Editing a minibinder against bacterial shikimate kinase 2

The target is bacterial shikimate kinase 2: MIQPLFLVGPRGCGKTTVGKALADALERRFVDTDQWLQANVQMTVADIVEREGWAGFRAREAAALEAVTAPATVVATGGGIILAEQNRHFMRNNGIVIYLSAPVDVLVNRLEAEPEVGLRPTLTGKSLSEEVAEVLEQRDILYRETANIIVDATYEPGQVISEIRALLDQMALRNLGGAYT

The starting minibinder was: MSFELREEIQAVFRDDDLSDEEFQSALLDAFEALAEEYGIENSERYQRIMEEISQFANDDDGEGSRAYFLDFVFDNREAILEMLRRLLEDAEDQ

Modelled complex:
């Protein structure tokens, strides 16, 4: 399949790690929308929000998503991209959406392993577990409604990639009417 | 100065019974009290923060402003800390 592959999921689900490995396995390009945005704008998120507000930041996220989308590309999307209806429609219309699903405790454990997250309390005064649970409660339905493929991201990246490839093959067979096995 | 959000602001986030409008109003009130404490009512950064908070509830993205704000804070922790640091520098530059 040469269609763009969009990886969606909350911070901690492994979008960049799985995305790079998947792109390597498929001999495709890999792009992360957050990394692309930082490289192309040369402004911090704080700079963007101060100058252009939240609406400006969301507009730049949407522009980054569109700019990196191309055939034979694996796109790791920023966690907040799923929140805008236009981004959900864009991904569905332009490629295959893959949700890297994981339960709260796995996400928390992975986030706590990051140097800046694990060293400081949350800004809200809630525990990290409480914040992750609230974020996932709001986003999980959006990820599931948007995704063509949902995978269990609790496994090691190699196993996650093997499952993604098997599901992509199943989709390809269904599109051929099941004549190809 | 500490970059922690003040207890008054954290209490707003922890109050799960607030409607979206009540959350927005309480958050604005908490930031206003903070601005009076530090003497930054005239800071352009403070005024822009208040403007952004007041505009949350009017987005047509289909989600309540509280949920969207929590998502924004969660995803953008480092950016929010930097914005608060810049705001506190305005207080020090008095």
């Amino acid at each position: 399949m040469i269609q763009p592959l969009f990886l969606v999921g909350p911070r901690g689900c492994g979008k960049t790690t799985v995305g790079k490995a998947l792109a390597d396995a498929l001999e495709r390009r890999f792009v992360d929308t957050d990394q692309w945005l930082q490289a192309n704008v040369q402004m911090t998120v704080a700079d963007i929000v101060e100058r252009e507000g939240w609406a400006g930041f969301r507009a730049r996220e949407a522009a980054a998503l569109e700019a990196v989308t191309a055939p034979a590309t694996v796109v790791a999307t920023g966690g907040g991209i799923i929140l805008a209806e236009q981004n959900r429609h864009f991904m569905r219309n332009n490629g295959i959406v893959i949700y890297l699903s994981a339960p709260v405790d796995v996400l928390v454990n992975r986030l706590e392993a990051e140097p800046e997250v694990g060293l400081r309390p949350t800004l809200t005064g809630k525990s990290l577990s409480e914040e992750v649970a609230e974020v996932l409660e709001q986003r999980d339905i959006l990820y599931r409604e948007t995704a063509n493929i949902i995978v269990d991201a609790t496994y090691e990246p190699g196993q996650v990639i093997s499952e993604i490839r098997a599901l992509l093959d199943q989709m390809a067979l269904r599109n051929l009417g099941g004549a190809y096995t | 100065m500490s970059f922690e959000l003040r207890e008054e602001i954290q209490a707003v986030f922890r109050d799960d019974d607030l409607s979206d409008e009540e959350f927005q109003s309480a958050l604005l009130d908490a930031f206003e009290a903070l601005a009076e404490e530090y003497g930054i009512e005239n800071s352009e950064r403070y005024q822009r923060i208040m403007e952004e908070i007041s505009q949350f509830a009017n987005d047509d993205d289909g989600e309540g402003s509280r949920a969207y704000f929590l998502d924004f804070v969660f995803d953008n922790r480092e950016a929010i800390l930097e914005m608060l640091r810049r705001l506190l520098e305005d207080a020090e530059d008095q």

All structures and binding outcomes here were predicted by computation, and none was measured.

If E82N were made, binding would probably be severely compromised. Binder Glu82, in helix 5, had rested against target Ala46, and with asparagine there the binder could not be placed reliably. That modest contact did not explain so large a drop.

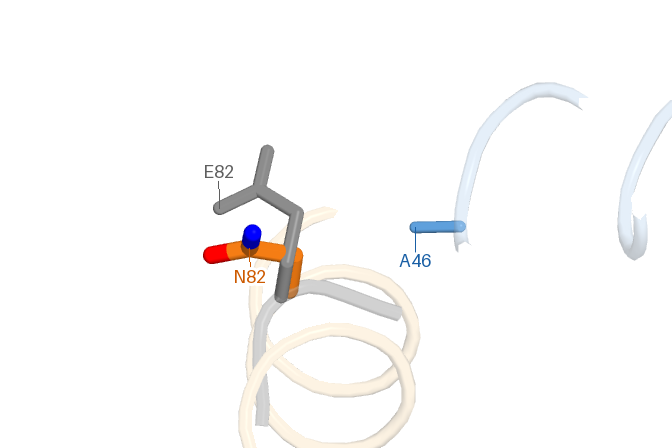
E82N beside target Ala46, with the old side chain gray, the new one orange and the target blue. The close-ups each come from a single predicted structure, whose polar contacts are dashed; the description keeps to bonds found in a majority of the models.

N76Y, applied to the starting binder, yielded a tighter predicted binder. Asn76, in the loop between binder helices 4 and 5, had only grazed target Val45 and Phe57. Tyrosine packed against both and hydrogen bonded to target Asp34 and Glu61. Its ring and hydroxyl probably suited this mix of nonpolar and acidic groups. This design became the running best.

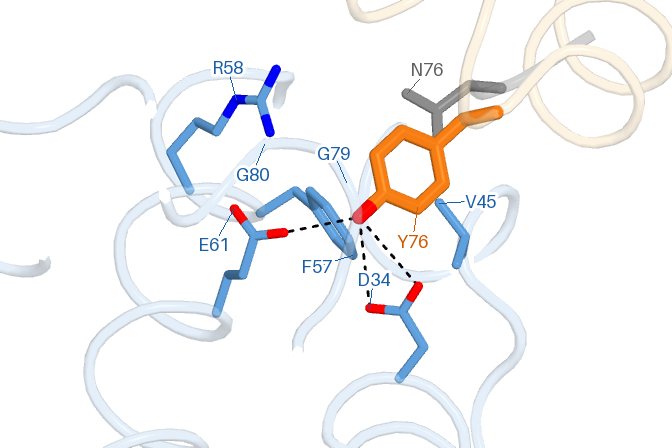
N76Y among target Asp34, Val45, Phe57 and Glu61.

When F13N, R48W, I80W and E82M went into the binder, predicted affinity fell sharply. Binder Arg48 had hydrogen bonded to the backbone of target Glu50, whereas tryptophan lay against target Glu52 and Gly53. The other edited positions kept their partners, although binder Met83 lost target Trp54. No single edit could be blamed.

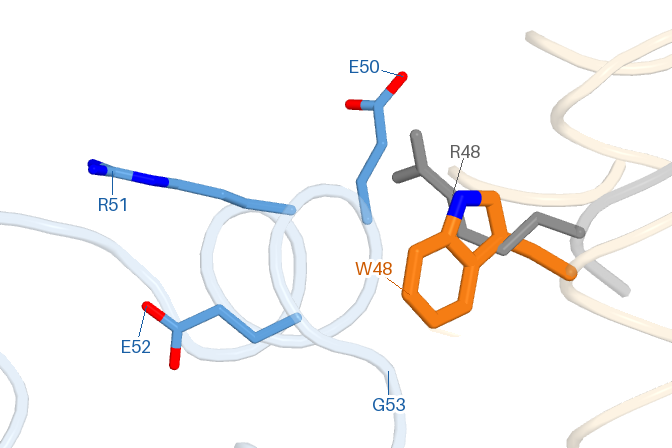
R48W near target Glu50, Arg51, Glu52 and Gly53.

I80N, compared with the running best, was predicted to reduce affinity. Binder Ile80, in helix 5, had packed against Leu123 in a target loop, which asparagine hardly reached. A polar amide was probably a poor substitute for a hydrocarbon next to leucine.

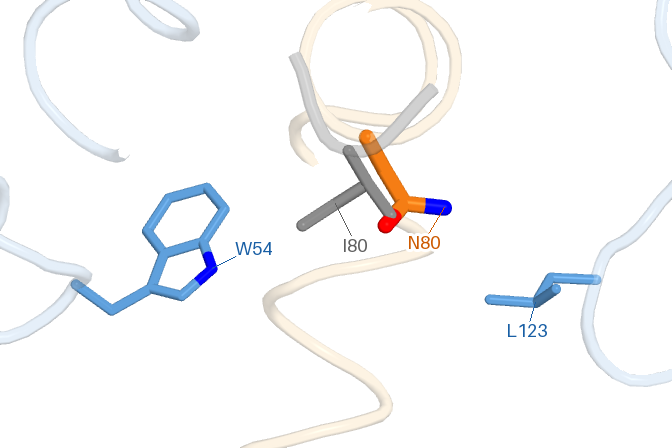
I80N with target Trp54 and Leu123.

If F3A, E63R, A67F and Y76Q were made, binding would probably be much weaker. Binder Gln76 still touched target Val45 but lacked tyrosine's contacts with target Asp34, Phe57 and Glu61. That loss plausibly outweighed new packing by binder Arg63 and Phe67 against target Leu83 and Gln138, respectively, though the edits were not separated. Binder position 3 had no lasting contact either way.

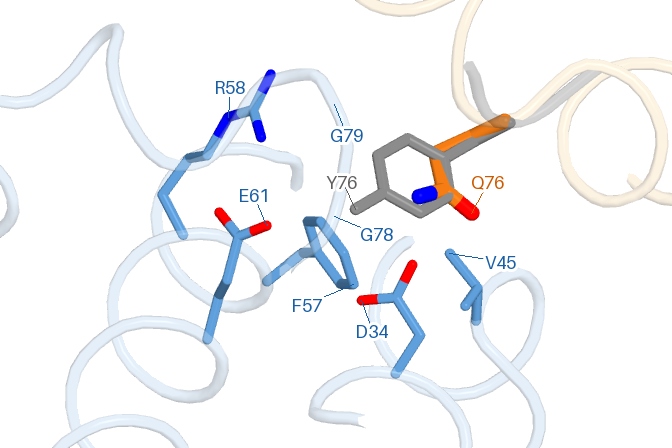
Y76Q among target Asp34, Val45, Phe57 and Glu61.

Y68F, L70P, V73T and R86H, applied together, yielded a far looser predicted binder with no dependable placement. In binder helix 4, Tyr68 had hydrogen bonded to the backbone of target Trp54, Leu70 had touched target Glu134 and Val135, and Val73 had met target Leu123. Binder Arg86 had paired with target Asp47. Proline may have disrupted the helix, but the lost hydroxyl or charge could also have mattered.

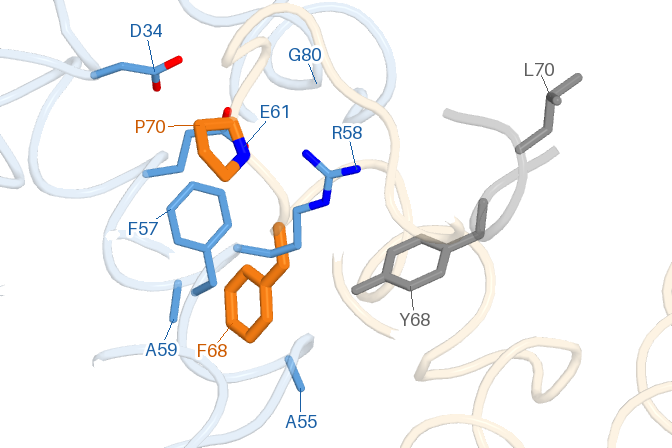
L70P and Y68F overlaid on the earlier design's pose, with target Phe57, Arg58 and Glu61.

When F3I, Y76E, I80A and E82K were put in, modelled affinity dropped steeply. Binder Glu76 kept target Val45 and Phe57 but brought a negative charge close to target Asp34, while binder Ala80 scarcely reached target Leu123. Both looked unfavorable. Binder Lys82 gained salt bridges to target Asp47 and Glu50 as binder Arg86 lost its own, and binder position 3 stayed uninvolved.

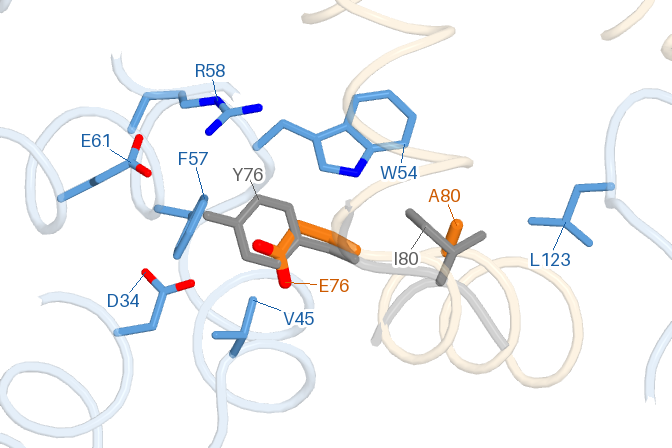
Y76E and I80A with target Asp34, Val45, Phe57 and Leu123.

L5K, R45M, R48V and I80K, compared with the running best, were predicted to reduce affinity greatly, and no trustworthy arrangement of the complex emerged. Binder Leu5 and Ile80 had both contacted target Leu123, and binder Arg45 and Arg48 had engaged target Glu50. Adding charge beside a nonpolar residue while removing it beside an acid may have hurt both patches.

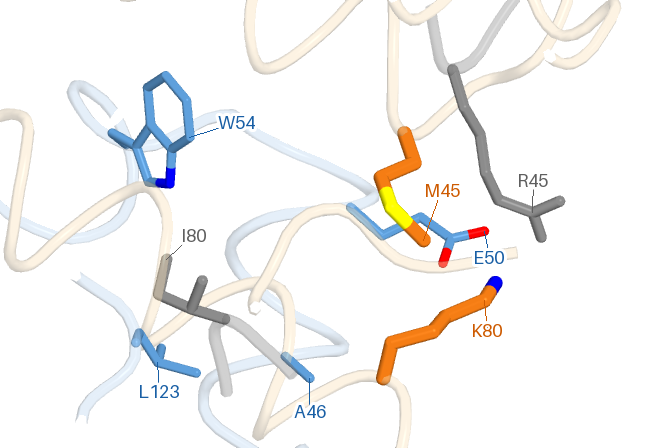
I80K and R45M overlaid on the earlier design's pose, with target Glu50, Trp54 and Leu123.

If L70T, D71H, F72L and M83L were made, binding would probably be improved. Binder Asp71, in helix 4, had formed salt bridges with target Arg58 and Arg139. Histidine instead nestled among target Leu83, Val135, Gln138 and Arg139, hydrogen bonding to Gln138 and Arg139. Binder position 83 shifted from target Trp54 to target Ala46, Val49 and Glu50. The binder's smaller Thr70 kept only target Glu134, and its Leu72 only target Trp54. A closer fit may have outweighed the lost charge pairs, but the credit belonged to the group. All four edits joined N76Y in the running best.

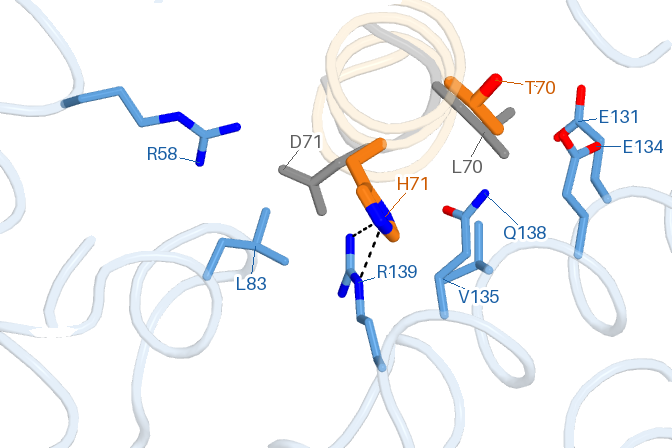
D71H and L70T with target Leu83, Glu134, Val135, Gln138 and Arg139.

F3Y, R45S, E52P and Y76I, applied to this new binder, yielded much looser predicted binding and no reliable pose. Isoleucine could not reproduce binder Tyr76's hydrogen bonds to target Glu61 and the Gly80 backbone. Proline may have distorted binder helix 3 where Glu52 had met target Gly53 and Trp54. Serine removed the charge facing target Glu50, while binder Phe3 had been marginal.

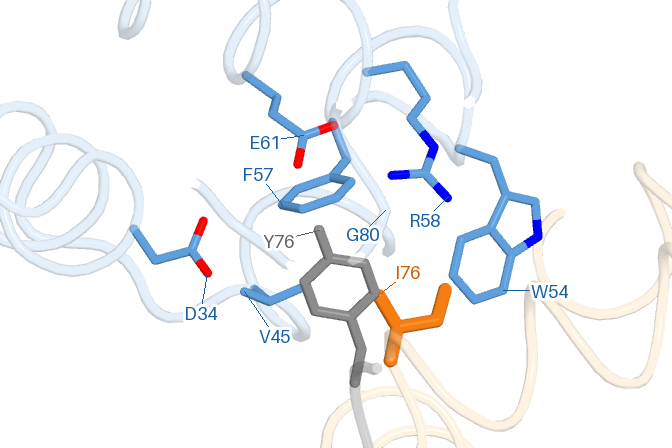
Y76I among target Trp54, Phe57, Glu61 and Gly80.

When L5V, F13Y, L72M and R77K went in, predicted affinity fell. Binder Arg77 had lain along target Arg120 and Leu123 and hydrogen bonded to the Pro121 backbone, whereas lysine paired with target Glu131. Binder Val5 also lost target Leu123. Binder Met72 kept target Trp54, and binder Tyr13 added a hydrogen bond to target Glu134, so poorer coverage of the target's Leu123 seemed the likelier cause.

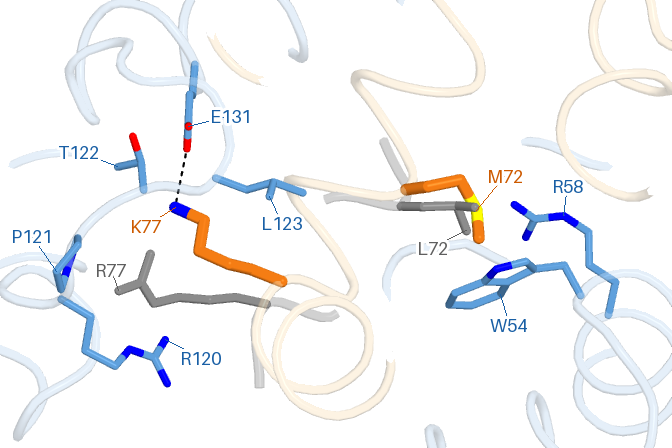
R77K and L72M with target Trp54, Arg120, Pro121, Leu123 and Glu131.

E4Y, Q10H, D16E and R45V were predicted to roughly preserve the affinity of the running best, and were not kept. Binder position 10 lost its hydrogen bond to the backbone of target Leu123, and positions 16 and 45 lost salt bridges to target Lys126 and Glu50, respectively. Binder Tyr4 found no steady partner. Those polar contacts appeared dispensable, unless new packing by binder Val45 and Arg48 compensated.

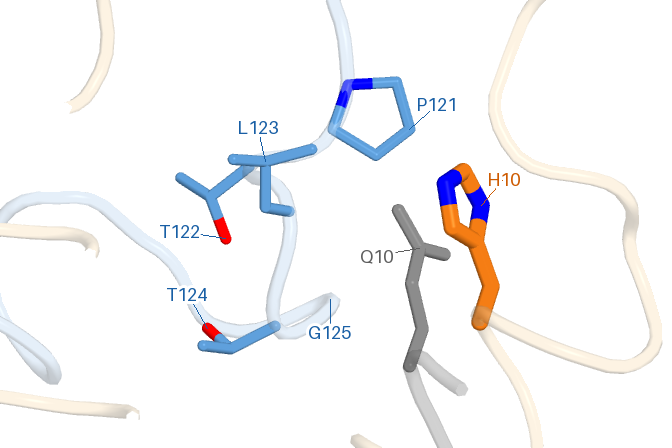
Q10H beside target Thr122, Leu123 and Thr124.

If L5F, E52I, H71Y and A79E were made, binding would probably suffer badly. Binder Tyr71 reached toward target Gly79 and Gly80, giving up histidine's hydrogen bonds to target Gln138 and Arg139. Binder Ile52 lost the bond to the backbone of target Trp54, and binder Tyr76 lost its bond to target Glu61. These losses may have added up, while binder positions 5 and 79 kept their partners.

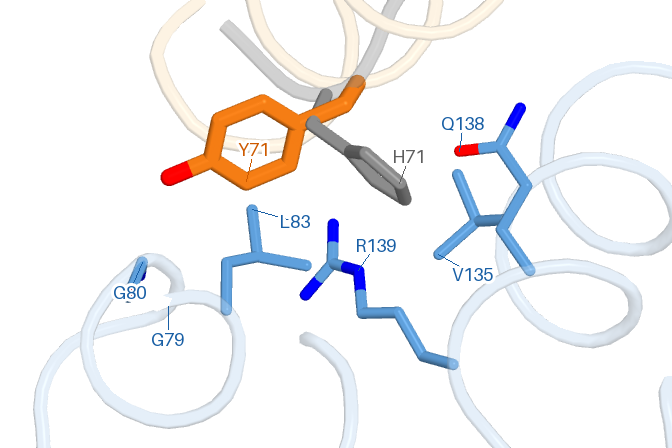
H71Y among target Gly79, Gly80, Gln138 and Arg139.

E52D, applied alone, yielded a binder predicted to be about equivalent to the running best, which stayed unchanged. Like glutamate, binder Asp52 sat against target Gly53 and Trp54 and hydrogen bonded to the latter's backbone. The carboxylate apparently served at either length.

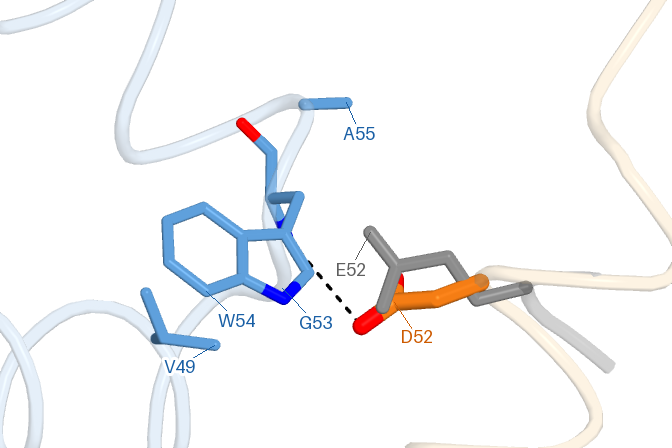
E52D beside target Gly53 and Trp54.

When Q10T, E52L, H71V and L81Y were introduced, computed affinity fell a long way. Binder Val71 touched target Gly80 and Leu83 but no longer Val135, Gln138 or Arg139. Binder Leu52 and Thr10 retained packing without their predecessors' hydrogen bonds, and binder Tyr81 left target Leu123 for Arg120 and the Pro121 backbone. Binder positions 52 and 71 had again changed together, so their effects could not be separated.

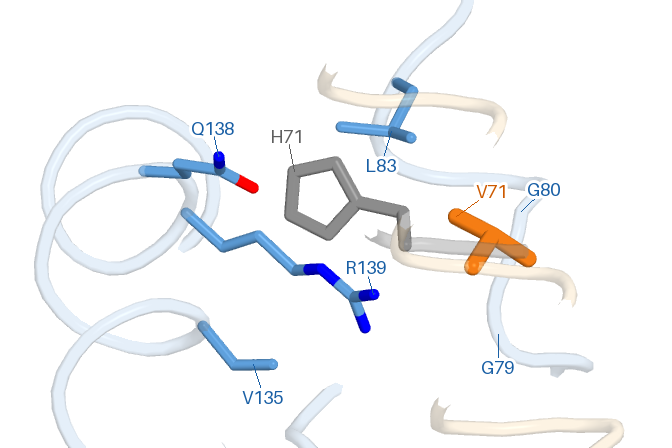
H71V among target Gly80, Leu83, Gln138 and Arg139.

E63R, L72F, L83F and R86K, compared with the running best, were predicted to cut affinity heavily. Binder Phe83 kept target Val49 but lost Ala46 and Glu50, and binder Lys86 kept target Asp47 but lost Glu50. Binder Phe72 still met target Trp54, and binder Arg63 gained a hydrogen bond to the backbone of target Gln138. A poorer fit along binder helix 5 was one possible cause.

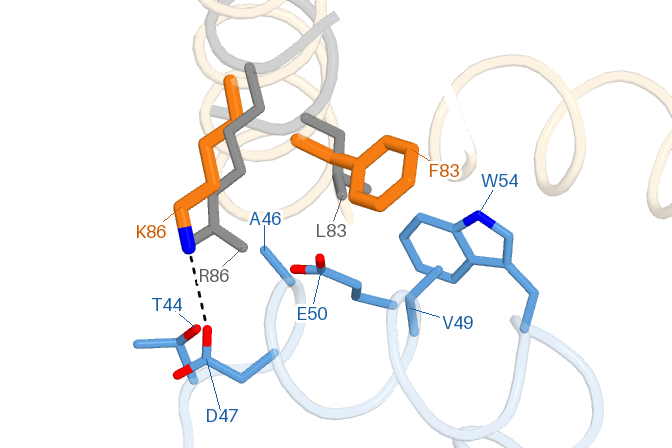
L83F and R86K with target Ala46, Asp47, Val49 and Glu50.

If R66K were made, binding would probably be little affected. Binder Arg66, in helix 4, had sat near the similarly charged target Lys126, while lysine merely brushed target Glu134. Neither seemed to contribute much, and the edit was not retained.

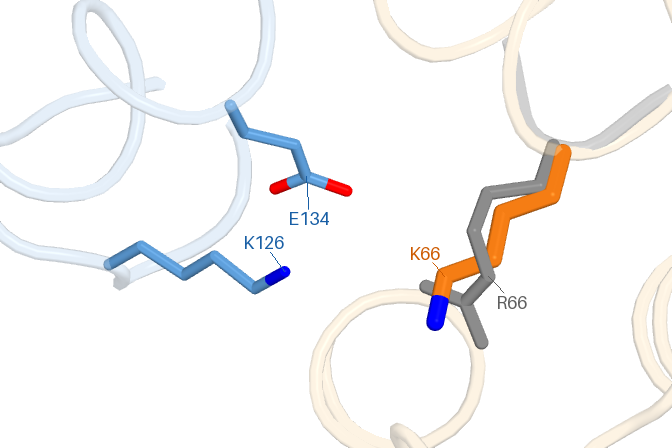
R66K near target Lys126 and Glu134.

R45K, applied to the running best, yielded about the same predicted binding and was not adopted. Binder Arg45, in helix 3, had formed a salt bridge with target Glu50, which lysine only skimmed. As with the design containing R45V, this suggested that the pairing mattered little.

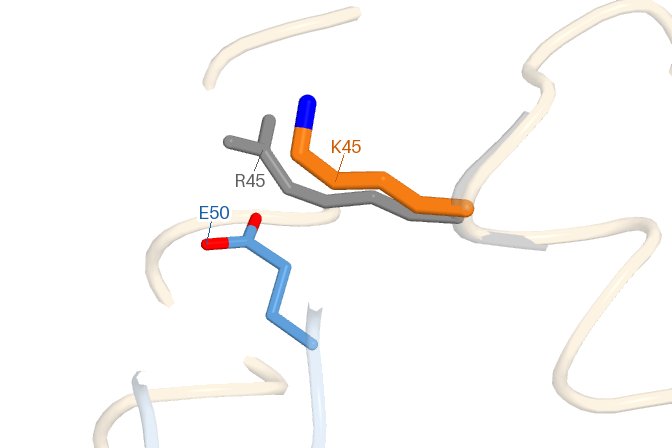
R45K beside target Glu50.

The best design overall carried L70T, D71H, F72L, N76Y and M83L, and was predicted to bind far better than the start, with a confidently modelled interface: MSFELREEIQAVFRDDDLSDEEFQSALLDAFEALAEEYGIENSERYQRIMEEISQFANDDDGEGSRAYFTHLVFDYREAILELLRRLLEDAEDQ

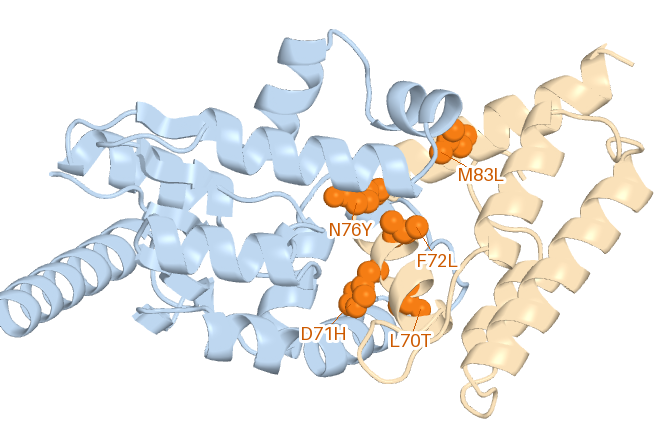
The final complex, with the target pale blue, the binder pale orange and side chains that differ from the start as orange spheres.

For this target, the predictions most clearly favored tyrosine at binder position 76, with its ring against target Phe57 and its hydroxyl reaching target Glu61. They also favored nonpolar cover for target Leu123, shown most directly by binder Ile80 and shared with binder Leu5, Val73 and Leu81. Binder His71, facing target Gln138 and Arg139, was favored as a set with binder Thr70, Leu72 and Leu83. Either acid served at binder position 52, while positions 45 and 66 tolerated change. Binder Phe74 and Asp75 also sat in the interface but were never varied.

The predictions disfavored asparagine at binder positions 80 and 82. On the less specific evidence of grouped edits, they also argued against replacing binder Tyr76, His71 or Arg77, placing charged, tiny or bulky residues at binder position 80, and putting proline into the binder's interface helices.